Client: A helical tyrosine sits in the middle of this site on the anti-CRISPR protein AcrIIC3, and the binder is a nanobody.

Target: MSMKEHTKISPDTRRKVRKRDKDCCILCGRPWYLECAHYISRAQGGMGIPENLVMLCRDCHFKYDNGGYREEFKKYIRDYLNSTYKNWDEKKLVYDKYSWVGGSDED

Starting nanobody: EVQLVESGGGLVQPGGSLRLSCVGSGRTSDIIFTGWYRQAPGQEPEFLARITKSGTALYADSVKGRFTISRDLAKSTVYLQMDYLKPEDTAVYYCNALARDEPGPAWGQGTQVTVSS

The predicted pose of the binder on its target:
């Protein structure tokens, strides 16, 4: 599989993330104009898995991707994801084409 | 279930300060984060601040530097310290909390803040 496919968000994954996030933006709580956003960007190889995804409203998503808010928002999103998943590890969110052997999916 | 009650609102002069409290009861250990919002008549609700269970805070630009969110886990309480208040801060202030086992956030009833000379 290519980086494009590993970083893509499937419809199933999108539904899981919307349900997890209660149909609300994780940053501001707005319940409309929601987008499924990568915590680690696709450009950086961030995978399209729930552990790397959050629901953000259009405004917060734009600010996270394109503004000086990125580091501030990143801290908040990291804390949210880390509190949501047992054994969450930021280093495991990036696609590595040599890591397909012996993944750590049991926890 | 989680129940939230706001308090601390009132009438204050421009430049003054208020501290709002959001007291949680019920299954407060399930709360992922708590936030503050406000709504003035005829306007859309505005996000102000959020704080995670571990204490990471996020602020809207309109209040950054003037408002401080904090929490006291022992009292199941989240605070909003509001300094340098302006007439445009006049609104009903609400807290909410997102709990892991609920379909959506729980909301408090709101507390009125009026900034007027």
């Amino acid at each position: 599989m290519s980086m494009k496919e590993h970083t893509k968000i499937s419809p199933d994954t999108r539904r899981k993330v919307r349900k997890r996030d209660k149909d609300c933006c994780i940053l501001c709580g707005r319940p409309w104009y929601l987008e499924c956003a990568h915590y680690i960007s696709r450009a950086q190889g961030g995978m399209g898995i729930p552990e790397n995804l959050v629901m953000l409203c259009r405004d917060c998503h734009f600010k996270y991707d394109n503004g000086g808010y990125r580091e501030e928002f990143k801290k908040y999103i990291r804390d949210y994801l880390n509190s949501t998943y047992k054994n969450w590890d930021e280093k495991k969110l990036v696609y590595d084409k040599y890591s397909w052997v012996g993944g750590s999916d049991e926890d | 279930e989680v129940q939230l009650v706001e308090s601390g609102g009132g009438l204050v002069q421009p430049g003054g300060s208020l501290r709002l409290s959001c007291v949680g009861s019920g299954r407060t250990s399930d709360i992922i984060f708590t936030g503050w919002y406000r709504q003035a008549p005829g306007q859309e609700p505005e996000f102000l601040a959020r704080i995670t269970k571990s204490g990471t805070a996020l602020y809207a630009d309109s209040v950054k530097g003037r408002f401080t969110i904090s929490r006291d886990l022992a009292k199941s309480t989240v605070y909003l310290q509001m300094d340098y208040l302006k007439p445009e801060d006049t609104a009903v202030y609400y807290c909410n909390a997102l709990a892991r086992d609920e379909p959506g956030p729980a909301w408090g009833q709101g507390t009125q803040v009026t900034v007027s000379s």

Consultant: That is the target's Y76, flanked by D79 and Y80, beside a loop running from K22 to G29. Numbering is sequential along each chain, without an antibody scheme. Every structure and binding outcome here is computed, not measured. Replacements are always in the nanobody, and each design is compared with the template, the best so far.

Client: What happens with I32T and T56D? In CDR1, I32 rests on target Y80; in CDR2, T56 lies against K75, Y76 and D79, hydrogen bonding to D79.

Consultant: A large predicted loss, with no reliable placement of the nanobody. Aspartate beside the target's D79 may be repelled, though I32T could contribute.

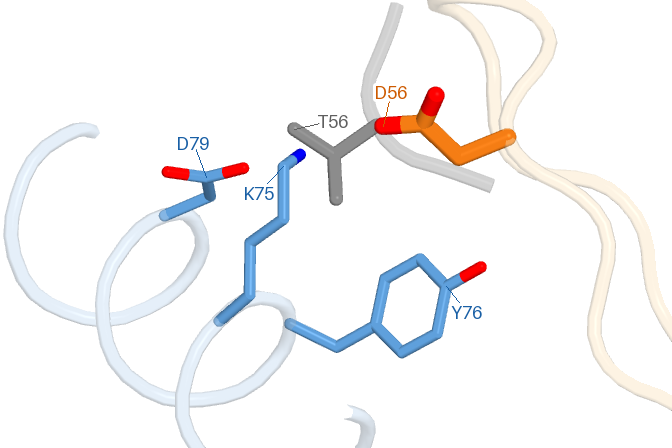
T56D near target K75, Y76 and D79, with the old side chain gray, the new one orange and target residues blue. Each close-up shows one of several predicted models, with close polar atoms joined by dashes; the text goes by what most predictions agree on, which may be fewer bonds.

Client: And R50I with T52H, in CDR2? R50 bonds to the target backbone at C25 and I26 and touches Y76. T52 contacts Y76 and bonds to D79.

Consultant: Computed binding goes down. H52 reaches target Y80 and S83 but drops the D79 bond, while I50 only leans on L27 and Y76. The lost hydrogen bonds probably matter.

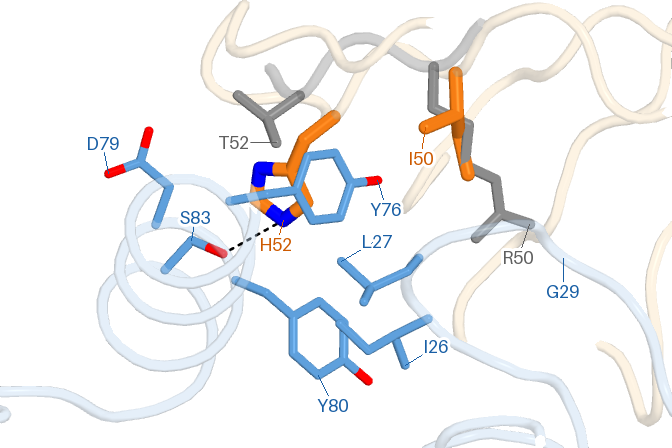
R50I and T52H among target I26, L27, Y76, D79, Y80 and S83.

Client: What about F33Y and A57V? F33 sits against target I26 and Y80, and A57 grazes Y76.

Consultant: The pair is disfavored by the calculation. Y33 keeps Y80 but leaves I26, perhaps crowded by its hydroxyl; V57 makes no lasting contact.

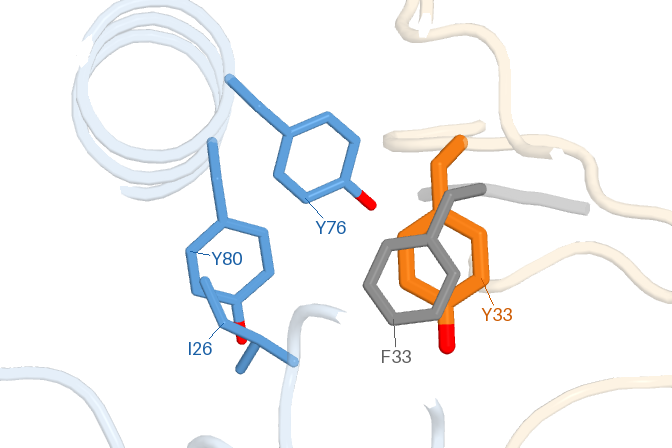
F33Y beside target I26, Y76 and Y80.

Client: Suppose F33P removes that ring from I26 and Y80, while S54G removes a hydrogen bond to target D79?

Consultant: This design scores above the start and becomes the template. Neither new residue makes much contact, but nanobody R50 now meets L27 and C28 and bonds to Y76. Smaller side chains may let the loops settle differently.

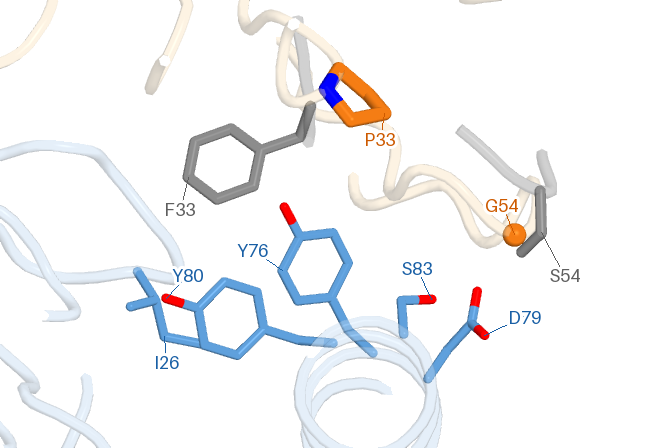
F33P and S54G near target I26, Y76, D79, Y80 and S83.

Client: Then P33Q, where proline has no consistent contact?

Consultant: A predicted gain, carried forward. Q33 hydrogen bonds to target Y76 and lies against Y80. A slim, flexible amide seems to suit these tyrosines, which offer polar hydroxyls as well as rings.

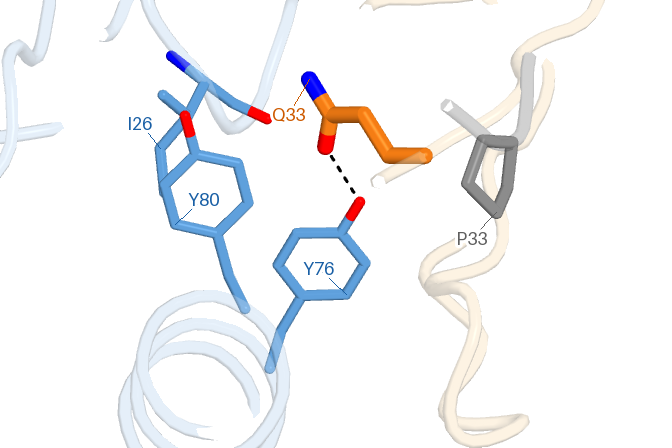
P33Q with target I26, Y76 and Y80.

Client: How does K53R fare? K53 only brushes target S83.

Consultant: It is predicted to be neutral, so K53 stays. Arginine is just as peripheral and keeps the same charge.

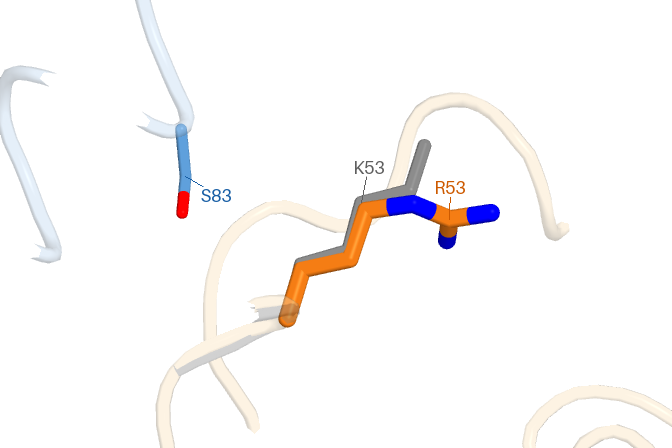
K53R near target S83.

Client: And I32V, shortening the side chain on target Y80?

Consultant: Computed binding is essentially unchanged, and the template stands. V32 touches Y80 and S83, while nanobody R100 loses a bond to the T84 backbone, possibly an even trade.

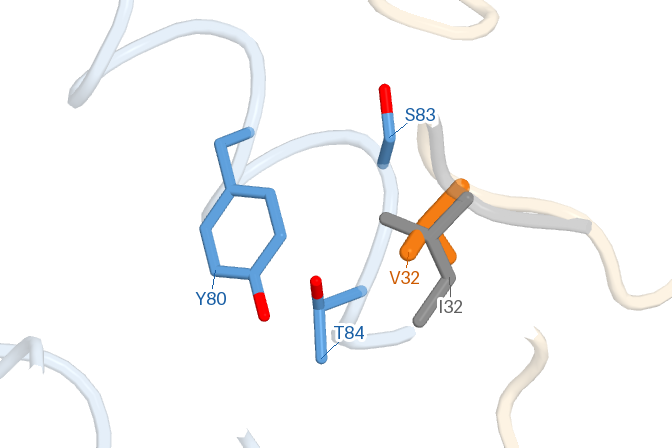
I32V beside target Y80, S83 and T84.

Client: What of Q33H, G54S and L98Q? Q33 engages target Y76 and Y80, G54 skims D79 and S83, and L98, in CDR3, rests on K22.

Consultant: They score below the template. H33 still bonds to Y76, S54 bonds to D79, and Q98 to Y80. However, nanobody T52 loses its D79 bond and R50 shifts from L27 to I26, so the new bonds may come at their neighbors' expense.

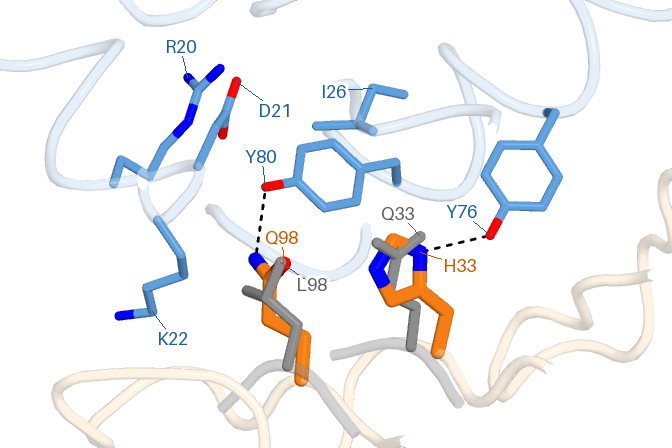
Q33H and L98Q among target R20, D21, K22, I26, Y76 and Y80.

Client: Now take I32V with G104R and P105Y. I32 contacts target Y80, and the CDR3 pair hardly reaches K22.

Consultant: The combination is predicted to be beneficial, and all three enter the template. V32 spans Y80, S83 and T84, Y105 covers K22 and C24, and R104 stays marginal. Nanobody Q33 adds a bond to the I26 backbone. Since I32V alone is neutral, the new aromatic contact is a plausible cause, though untested separately.

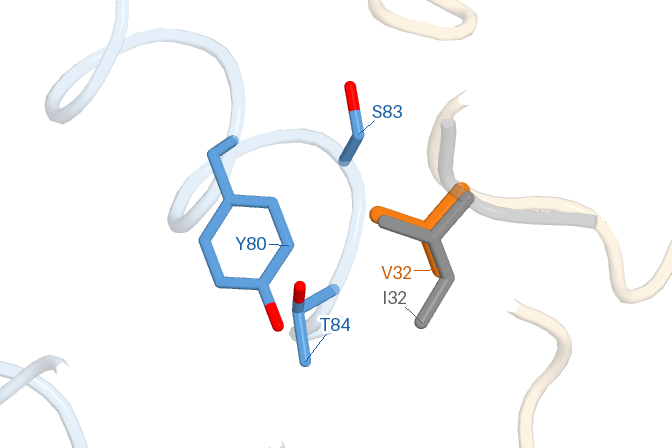
I32V against target Y80, S83 and T84.

Client: What do L98F and P103V do? L98 now lies on target D21 and K22, while P103 grazes K22.

Consultant: They bring a predicted loss. F98 adds Y80, V103 remains peripheral, and nanobody G54 loses its backbone bond to S83. The ring may nudge the binder out of position.

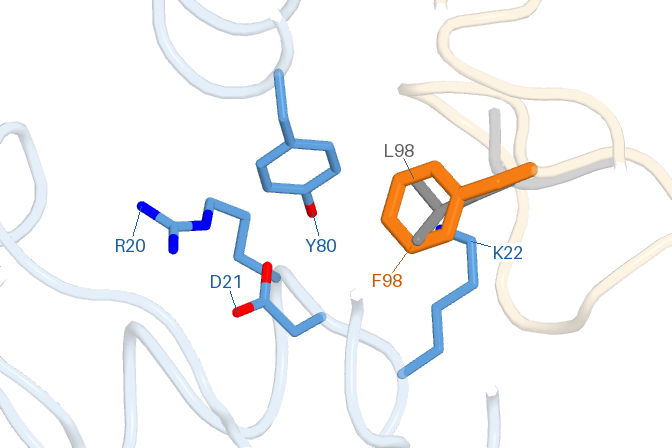
L98F near target R20, D21, K22 and Y80.

Client: And Q33L with G55N? Q33 bonds to target I26 and Y76; G55 brushes D79.

Consultant: Computed binding goes down. L33 touches Y76 and Y80, but its side chain cannot hydrogen bond, a likely cost. N55 finds no stable partner, and its share is unclear.

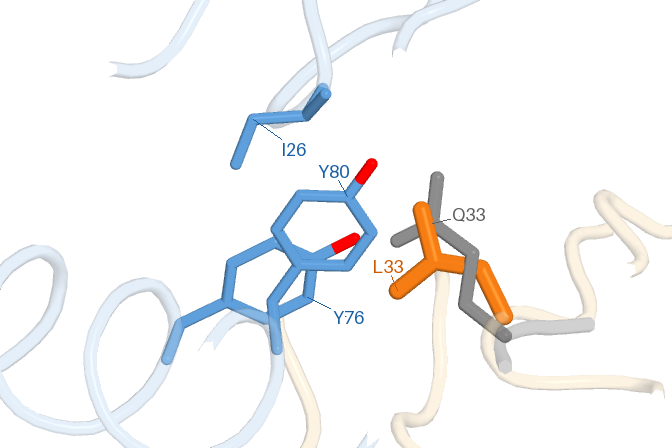
Q33L beside target I26, Y76 and Y80.

Client: What about P103E, at the fringe of target K22?

Consultant: The calculation shows no preference, so proline stays. Glutamate also hardly reaches K22, and an opposite charge apparently adds little without closer contact.

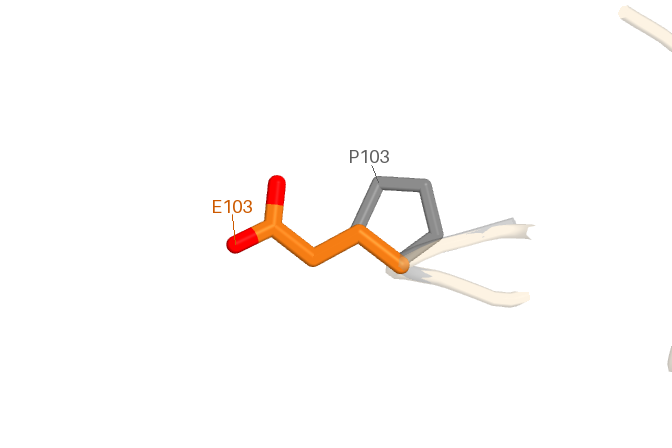
P103E, with no target residue near enough to draw.

Client: How about V32I and T52Y? V32 covers target Y80, S83 and T84. T52 nestles against Y76, D79 and Y80, bonding to D79.

Consultant: This design scores far below the template. I32 keeps only Y80, and Y52 retains the contacts without the bond. Because isoleucine and valine were interchangeable earlier, suspicion falls on tyrosine: like histidine, it seems too bulky to take over threonine's bond.

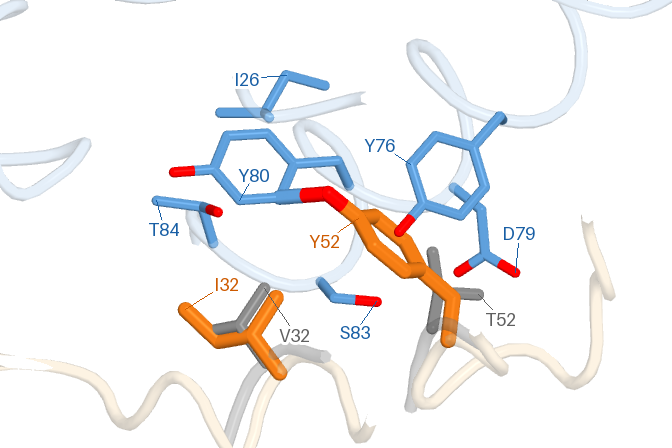
T52Y and V32I among target I26, Y76, D79, Y80, S83 and T84.

Client: And G55K, A99Y and Y105D? G55 skims target D79, A99 bonds through its backbone to K22, and Y105 lies on K22 and C24.

Consultant: The calculation strongly disfavors them. K55 stays marginal and Y99 keeps the backbone bond, but D105 largely withdraws from the target. Losing that aromatic cover may hurt, although the three effects cannot be separated.

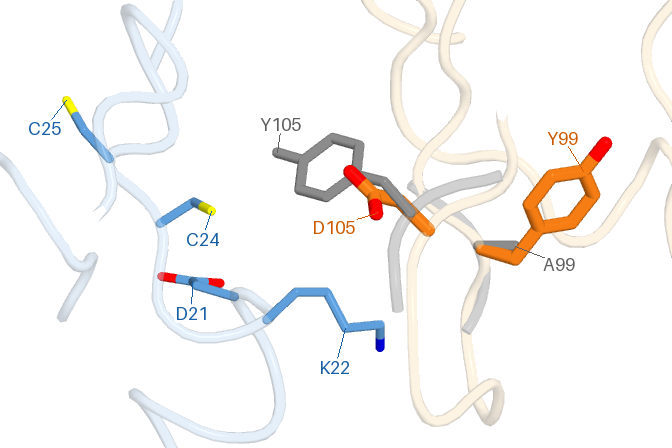
Y105D and A99Y near target D21, K22, C24 and C25.

Client: What happens with D30S, L98Q and R100E? D30 has no regular partner, L98 contacts target D21 and K22, and R100 bonds to the S83 backbone.

Consultant: The set is predicted to be neutral and is not kept. S30 remains unengaged, Q98 bonds to the R20 backbone and Y80, and E100 has a backbone bond to K22. These may offset the lost S83 bond.

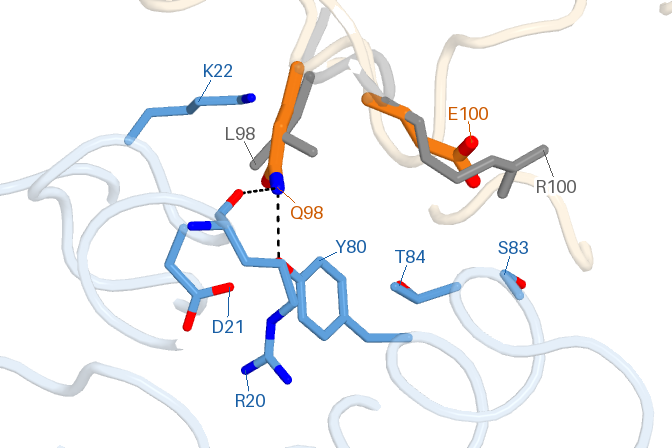
L98Q and R100E among target R20, D21, K22, Y80, S83 and T84.

Client: And Q33W, replacing the amide that bonds to target I26 and Y76?

Consultant: Computed binding goes down sharply. W33 touches only Y80, and nanobody R50 and G54 lose their bonds to L27 and S83. The large ring probably disrupts this polar network.

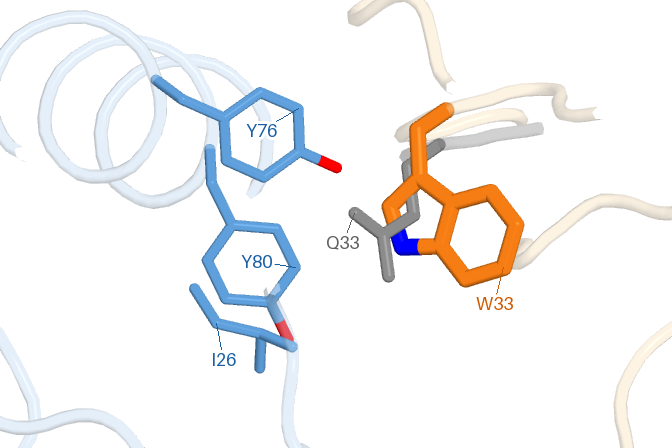
Q33W beside target I26, Y76 and Y80.

Client: What about A57K and L98K? A57 grazes target Y76, and L98 rests on D21 and K22.

Consultant: The pair is predicted to be deleterious. K57 stays peripheral; K98 bonds to the D21 backbone and Y80, while nanobody V32 leaves Y80. Added positive charge near K22 might be costly, but the contacts don't settle it.

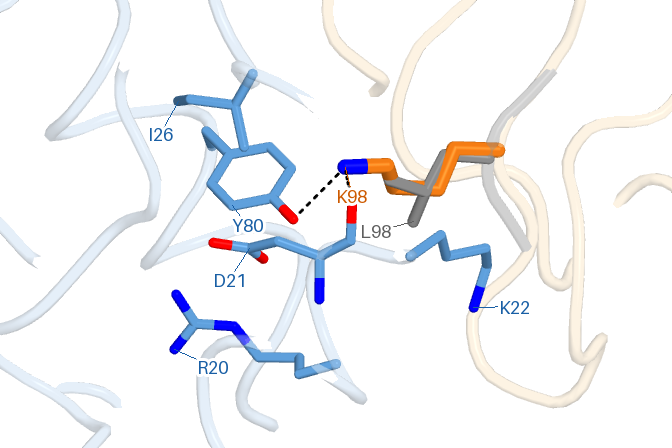
L98K near target R20, D21, K22, I26 and Y80.

Client: Which design is best overall?

Consultant: The one carrying I32V, F33Q, S54G, G104R and P105Y. It scores far above the start, with a confidently predicted interface.

Final nanobody: EVQLVESGGGLVQPGGSLRLSCVGSGRTSDIVQTGWYRQAPGQEPEFLARITKGGTALYADSVKGRFTISRDLAKSTVYLQMDYLKPEDTAVYYCNALARDEPRYAWGQGTQVTVSS

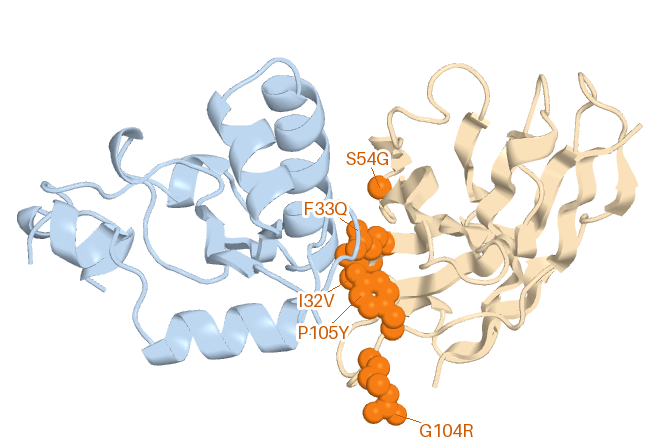
The whole final complex, target pale blue and nanobody pale orange, with side chains that differ from the start as orange spheres.

Client: So what does this target want?

Consultant: The predictions favor a slim polar side chain, glutamine, at nanobody position 33, bonding to target Y76 and the I26 backbone. They favor small hydroxyl-bearing T52 and T56 at target D79, and R50 reaching the loop backbone. Valine or isoleucine at 32 suits target Y80, and the best design has G54 beside S83, with L98 and aromatic Y105 over K22.

Nanobody F47 on C28, L58 against L27 and F73, D61 bonding to Y69, and the K64 salt bridge to E72 also carry the modelled interface, though none is varied. Conservative change at 53 and glutamate at 103 make little predicted difference.

The calculations argue against tryptophan at 33 and, less certainly because other replacements accompany them, rings at 52, aspartate at 56 or 105, and phenylalanine or lysine at 98.